# Designing a minibinder for a bacterial PIN domain-containing protein

Target sequence: MRILLDTHAFLWALMEPGQLSSRALGLLEDDSTEIMVSAASAWEIATKSRLGKLPGAKRVVADYPAALHGLGAMQLSITTEHALKAGMWPADHRDPFDRMLAAQSDWEKLPLVSCDPAMEQFDIEVIW

Starting binder sequence: SIESKLARGAYDRIARGLREGKPPSEISDIDVIALEGWKRNGLFPARRASRVTAALQRLKERE

Co-folded model of the target and the binder:
Amino acid sequence: MRILLDTHAFLWALMEPGQLSSRALGLLEDDSTEIMVSAASAWEIATKSRLGKLPGAKRVVADYPAALHGLGAMQLSITTEHALKAGMWPADHRDPFDRMLAAQSDWEKLPLVSCDPAMEQFDIEVIW
Amino acid sequence: SIESKLARGAYDRIARGLREGKPPSEISDIDVIALEGWKRNGLFPARRASRVTAALQRLKERE
Repeated sequence: MRILLDTHAFLWALMEPGQLSSRALGLLEDDSTEIMVSAASAWEIATKSRLGKLPGAKRVVADYPAALHGLGAMQLSITTEHALKAGMWPADHRDPFDRMLAAQSDWEKLPLVSCDPAMEQFDIEVIW
Repeated sequence: SIESKLARGAYDRIARGLREGKPPSEISDIDVIALEGWKRNGLFPARRASRVTAALQRLKERE
């Protein structure tokens, strides 16, 4: 099974696993799970770290490859198709990071691991 | 069980670095943060986790 982590799920898996649901944790611990992390999450983490809104995130930014390696996660690049879909999606949600994650989830057929109820505005599979 | 595979991976990398005499700068801070988080959540033996993180902290204080 291939999954896409939202940004909070990614950071919690690295640093605060008690915040993960039992289902999310089980997926991360299963060797057959292919874990994807979007470049959009890298952008969000770097942005919020610079703004002082994510204590501890500086270490993730400073050694992002080690963060991915620690989870056995693969980086999902953003394509033109992802960007156009995110921008054109008719949902009222305005957060560009969430719109990109939803667009990638739908385009790549990757269930999104997220506890954010705002993701219900997108017609995608959400796991939590 | 009570021991996450992710926490064990982080522990093993820290412990190996210490055994091999690596300087603290070559031991990933991400692994330390992860091990502390898993320890706090009961998903790794606290005494084992604390032993290696304390040893690493002592080395950092000598630099």

Every structure and outcome here is a computer prediction, and none was measured in a lab.

## W38I

Q: What happens when isoleucine replaces W38 in the binder's second helix?

A: The predicted effect is negative. Neither the starting design nor the mutant can be placed reliably on the target, so contacts cannot explain why. The starting design remains the parent, the best design so far and the basis for the next mutant.

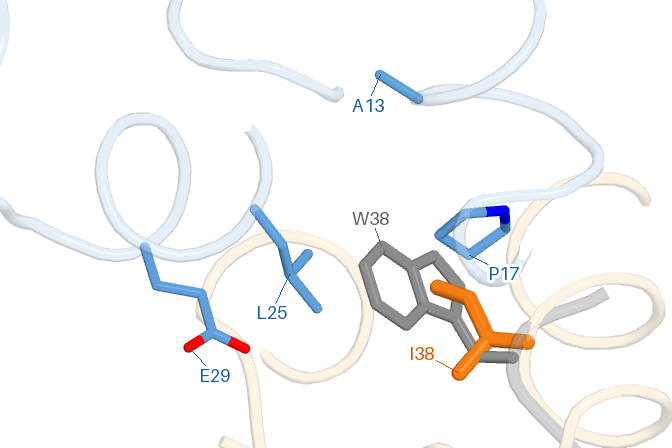
W38I with target A13, P17, L25 and E29, showing the old side chain in gray, the new one in orange and target residues in blue. Throughout, dashed lines are the polar contacts of just the one model drawn; a bond that most other predictions lack is treated as absent in the text.

## D29L, I33W and R40Q

Q: How does helix 2 fare with two charges removed and a tryptophan added?

A: This mutant is a poorer predicted binder. Its placement is as uncertain as the parent's, and the three mutations cannot be judged separately. None is kept.

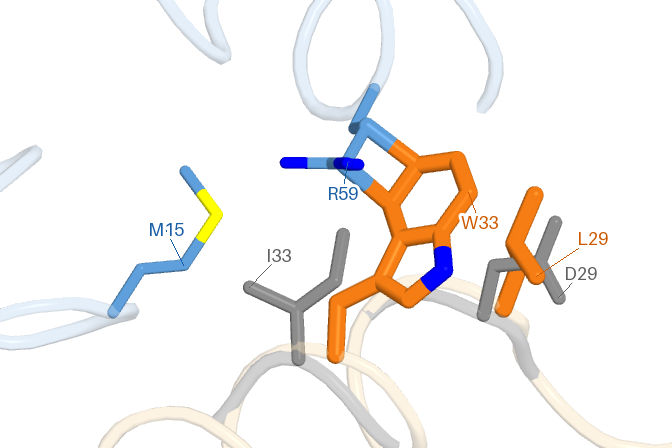
I33W and D29L with target M15 and R59.

## L6F

Q: What does an aromatic ring do in place of L6, in the binder's first helix?

A: It brings a large predicted gain. The binder now has a well-defined position, with F6 against target L28, E29 and L71. The broader ring plausibly covers this leucine-rich patch well enough to anchor the helix. L6F becomes the parent.

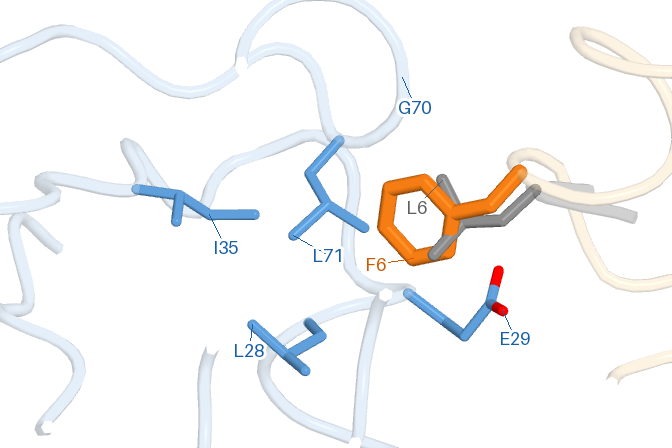
L6F with target L28, E29, I35, G70 and L71.

## I33S

Q: What if I33, in helix 2, becomes a small, polar serine?

A: The mutant is expected to be a weaker binder. Both side chains touch target M15 and R59, and serine adds a hydrogen bond to R59. That bond apparently does not make up for the lost nonpolar surface, so I33 stays.

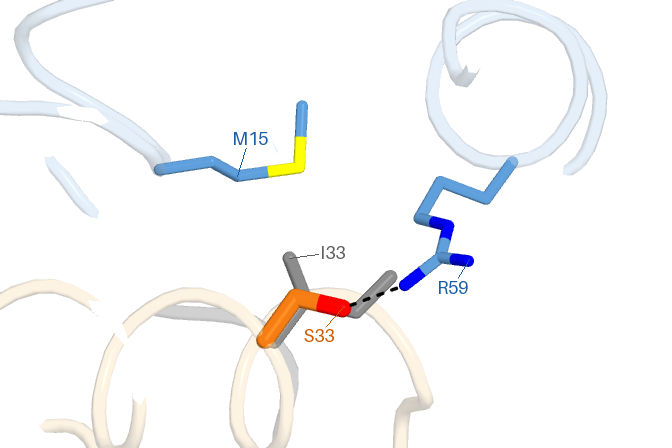
I33S with target M15 and R59.

## W38Y

Q: How does tyrosine compare with tryptophan at binder position 38?

A: The predicted effect is strongly positive. W38 rests on target P17 and L25, while Y38 rests on A13 and P17 and hydrogen-bonds to the A13 backbone. Binder L43 also settles onto P17 and L25. The slimmer ring seems to supply a polar anchor while leaving room for that leucine. W38Y joins L6F in the parent.

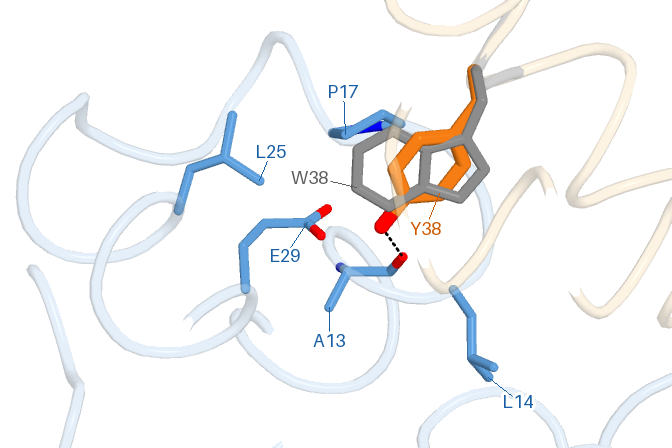
W38Y with target A13, L14, P17, L25 and E29.

## P24S, A34I and N41A

Q: What comes of combining one loop mutation with two in helix 2?

A: Together they make a better predicted binder. A34 only grazes target L14, whereas the larger I34 lies against L14 and G70. A41 keeps N41's contact with target P17 but gives up its hydrogen bond to the G18 backbone. Loop position 24 makes no lasting contact either way.

Elsewhere, binder S28 gains a hydrogen bond to target D63, binder I30 reaches A67, and binder R40 hydrogen-bonds to the M15 backbone. Better hydrophobic filling at 34 is a reasonable explanation, but no mutant isolates it. All three mutations carry forward.

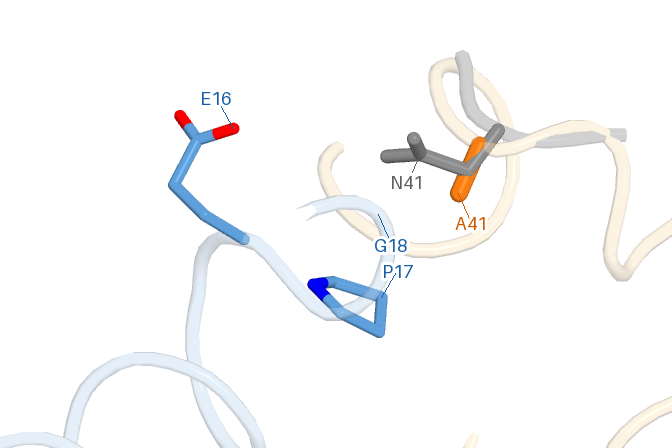
N41A with target E16, P17 and G18.

## A41L

Q: What happens when the binder's new A41 grows into leucine?

A: The result is a large predicted loss. L41 touches target G18 as well as P17, but binder L43 loses its hold on P17 and L25. Leucine here may compete with its neighbor for the same surface. The parent keeps A41.

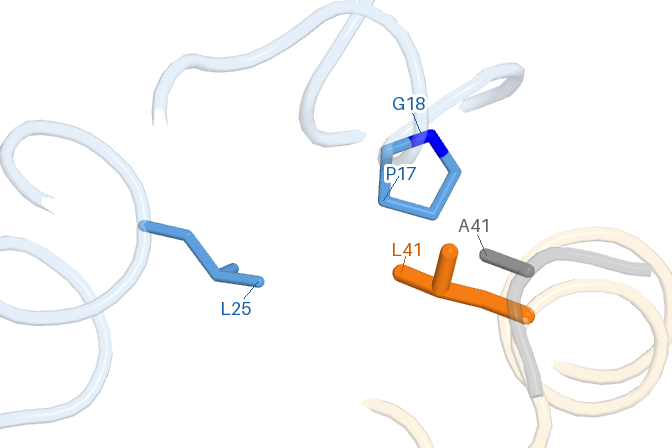
A41L with target P17, G18 and L25.

## G37I

Q: How does helix 2 respond to a branched side chain in place of G37?

A: This mutant is expected to be a much weaker binder. Glycine only brushes target M15 and P17, while isoleucine presses against both, and binder K5 gains a hydrogen bond to the target D30 backbone. However, binder S28, I30 and I33 lose their respective contacts with D63, A67 and M15. The added bulk probably levers the helix away from the target. G37 stays.

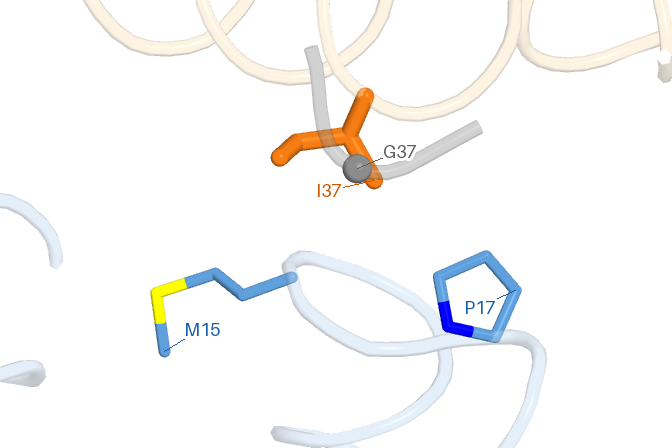
G37I with target M15 and P17.

## I33Y

Q: What does tyrosine do at binder position 33?

A: Predicted binding is essentially unchanged. Y33 lies against target M15 and R59 as isoleucine does, though binder I30 loses contact with V60. Taken with I33S, this suggests that the site needs substantial nonpolar surface but accepts more than one shape. The parent retains I33.

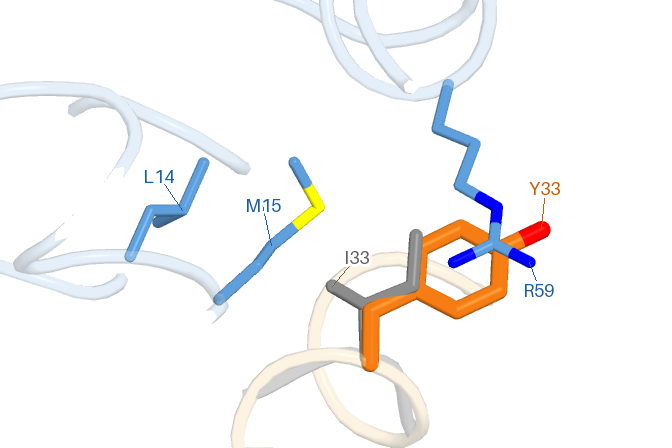
I33Y with target L14, M15 and R59.

## I30F

Q: What if I30, early in helix 2, becomes phenylalanine?

A: The mutation gives a predicted loss. F30 keeps isoleucine's contacts with target V60, A66 and A67 and adds L14 and R59, but the hydrogen bond from binder S28 to target D63 disappears. The ring may touch more of the target at the cost of displacing the adjacent loop. I30 is retained.

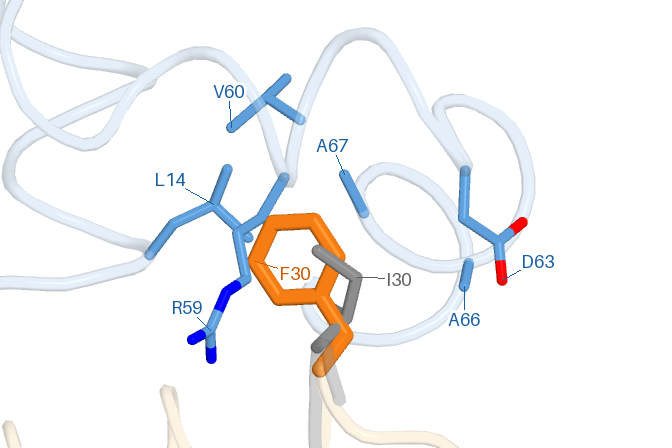
I30F with target L14, R59, V60, D63, A66 and A67.

## K5R

Q: How does arginine compare with K5 in helix 1?

A: The predicted effect is neutral. Both residues lean on target E29 and hydrogen-bond to it through their own backbone. R5 adds hydrogen bonds to the backbone of L28 and E29, and touches D31 without forming lysine's salt bridge. These exchanges appear to cancel, and K5 stays.

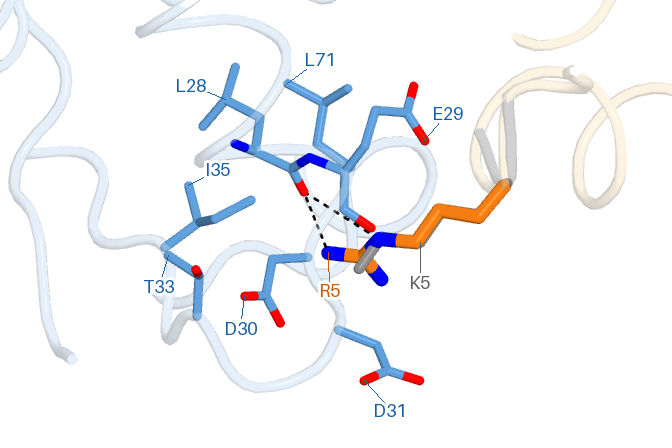
K5R with target L28, E29, D30, D31, T33, I35 and L71.

## R13Y, D29N and R40W

Q: What happens when three charged residues across helices 1 and 2 become uncharged?

A: The mutant is a far poorer predicted binder, and it no longer has a reliable position on the target. In the parent, R13 touches target H69, D29 touches R59, and R40 forms both a salt bridge with E16 and a hydrogen bond to the M15 backbone. Tryptophan cannot supply that salt bridge, which may matter, but any of the three mutations could contribute. All are dropped.

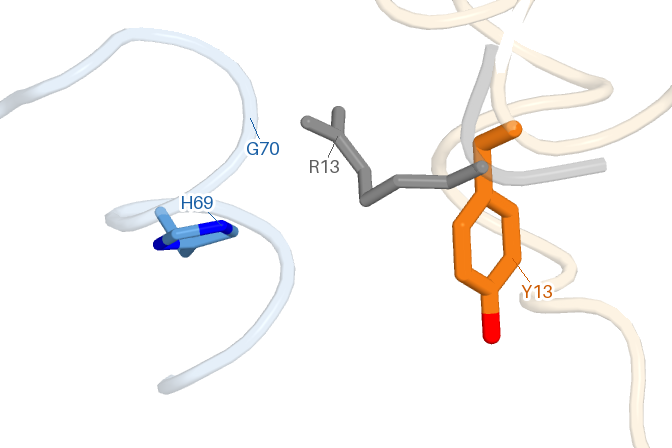
R13Y with target H69 and G70.

## S4K

Q: What does lysine do in place of S4, just before helix 1?

A: Its predicted effect is negative. S4 hydrogen-bonds to target E29, while K4 finds no stable partner. The backbones of binder S1 and I2 bond to E29 instead, and I2 touches L25. Meanwhile, binder K5 loses its backbone bond to E29, and F6 loses contact with target E29 and I35. The short serine likely helps hold the start of the helix in register, and it stays.

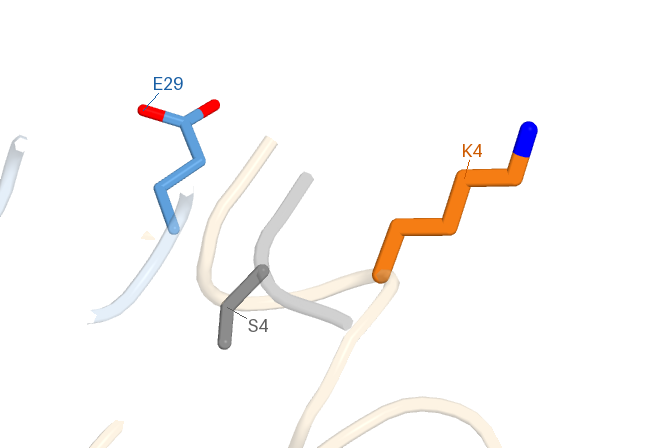
S4K with target E29.

## A41W

Q: How does binder position 41 respond to tryptophan?

A: The mutant is expected to bind about as well as the parent. W41 keeps alanine's contact with target P17, extends to E16 and G18, and hydrogen-bonds to E16. Binder L43 keeps the contacts it loses in A41L, so size alone cannot explain the leucine result. Leaving L43 undisturbed may be what counts. A41 remains in the parent.

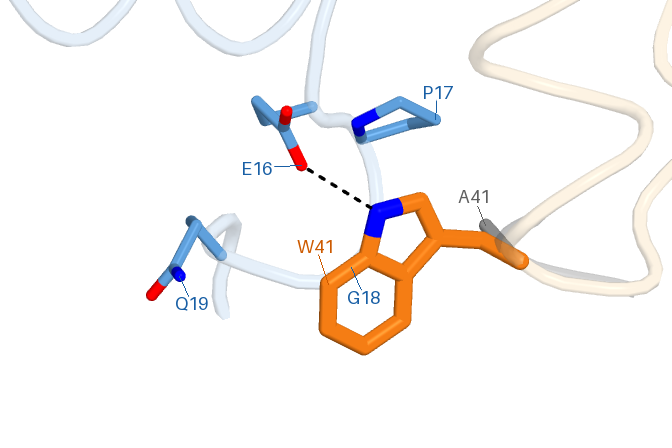
A41W with target E16, P17, G18 and Q19.

## K5W, S28M and D29E

Q: What follows from changing K5 along with two residues where the binder's loop enters helix 2?

A: A large predicted loss follows. W5 keeps the backbone hydrogen bond to target E29 but loses lysine's packing there and its salt bridge with D31. M28 only skims target D63, where serine makes a hydrogen bond. Binder E29 still touches target R59 and adds a salt bridge to it. Losing polar links to two acidic residues plausibly outweighs that addition, though the effects cannot be separated. The parent is unchanged.

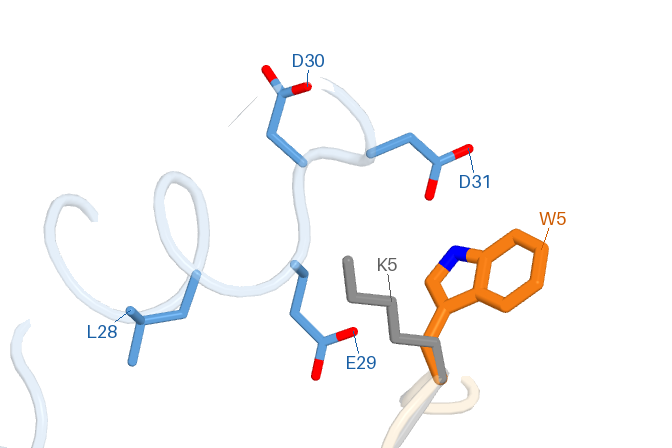
K5W with target L28, E29, D30 and D31.

## R13K

Q: What if lysine replaces R13 in helix 1?

A: There is no clear predicted gain or loss. R13 rests against target H69, while K13 makes only glancing contact with H69 and G70. Close packing here therefore seems to matter little, at least while the positive charge remains. The parent keeps R13.

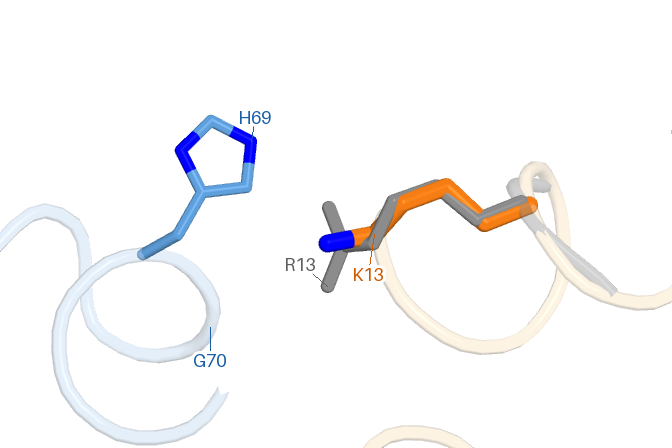
R13K with target H69 and G70.

## The final design: L6F, P24S, A34I, W38Y and N41A

The best design in the series carries these five mutations. It is a far better predicted binder than the start, with a confidently modelled interface.

Final binder sequence: SIESKFARGAYDRIARGLREGKPSSEISDIDVIILEGYKRAGLFPARRASRVTAALQRLKERE

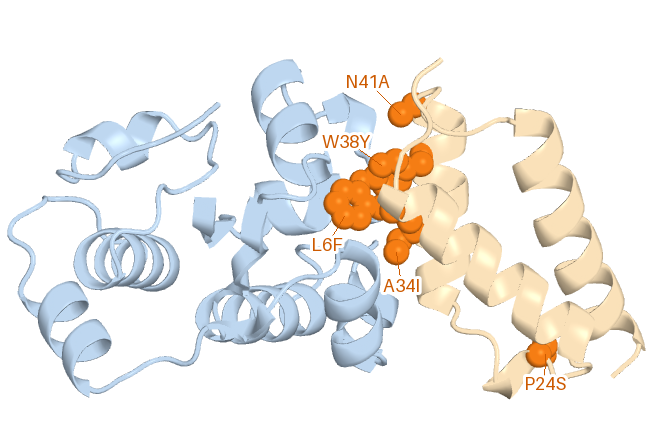
The final complex, with the target in pale blue, the binder in pale orange and the side chains that differ from the start as orange spheres.

## What this target wants from a binder

The predictions favor two aromatic anchors, each supported by a single mutation. Phenylalanine at binder position 6 covers target L28, E29, I35 and L71. Tyrosine at 38 sits on target A13 and P17 and bonds to the A13 backbone, with binder L43 alongside on P17 and L25.

Along helix 2, they favor well-fitted nonpolar side chains: isoleucine at 30 against target V60, A66 and A67, and isoleucine or tyrosine at 33 against M15 and R59. Isoleucine at 34 meets L14 and G70, although its evidence comes from a combined mutant. Position 37 is best left as glycine, and 41 accepts alanine or tryptophan.

Around this core, the favored design offers polar partners to the target's acidic residues. Binder S4 and S28 hydrogen-bond to target E29 and D63, while binder K5 and R40 form salt bridges with D31 and E16. Lysine and arginine do about equally well at binder positions 5 and 13.

The predictions argue against lysine at 4, phenylalanine at 30, serine at 33, isoleucine at 37 or 38, leucine at 41, and replacing several polar partners at once. Mutations at 30, 37 and 41 each add contacts locally while a neighbor loses its own, so judge a larger side chain by its effect on the whole interface.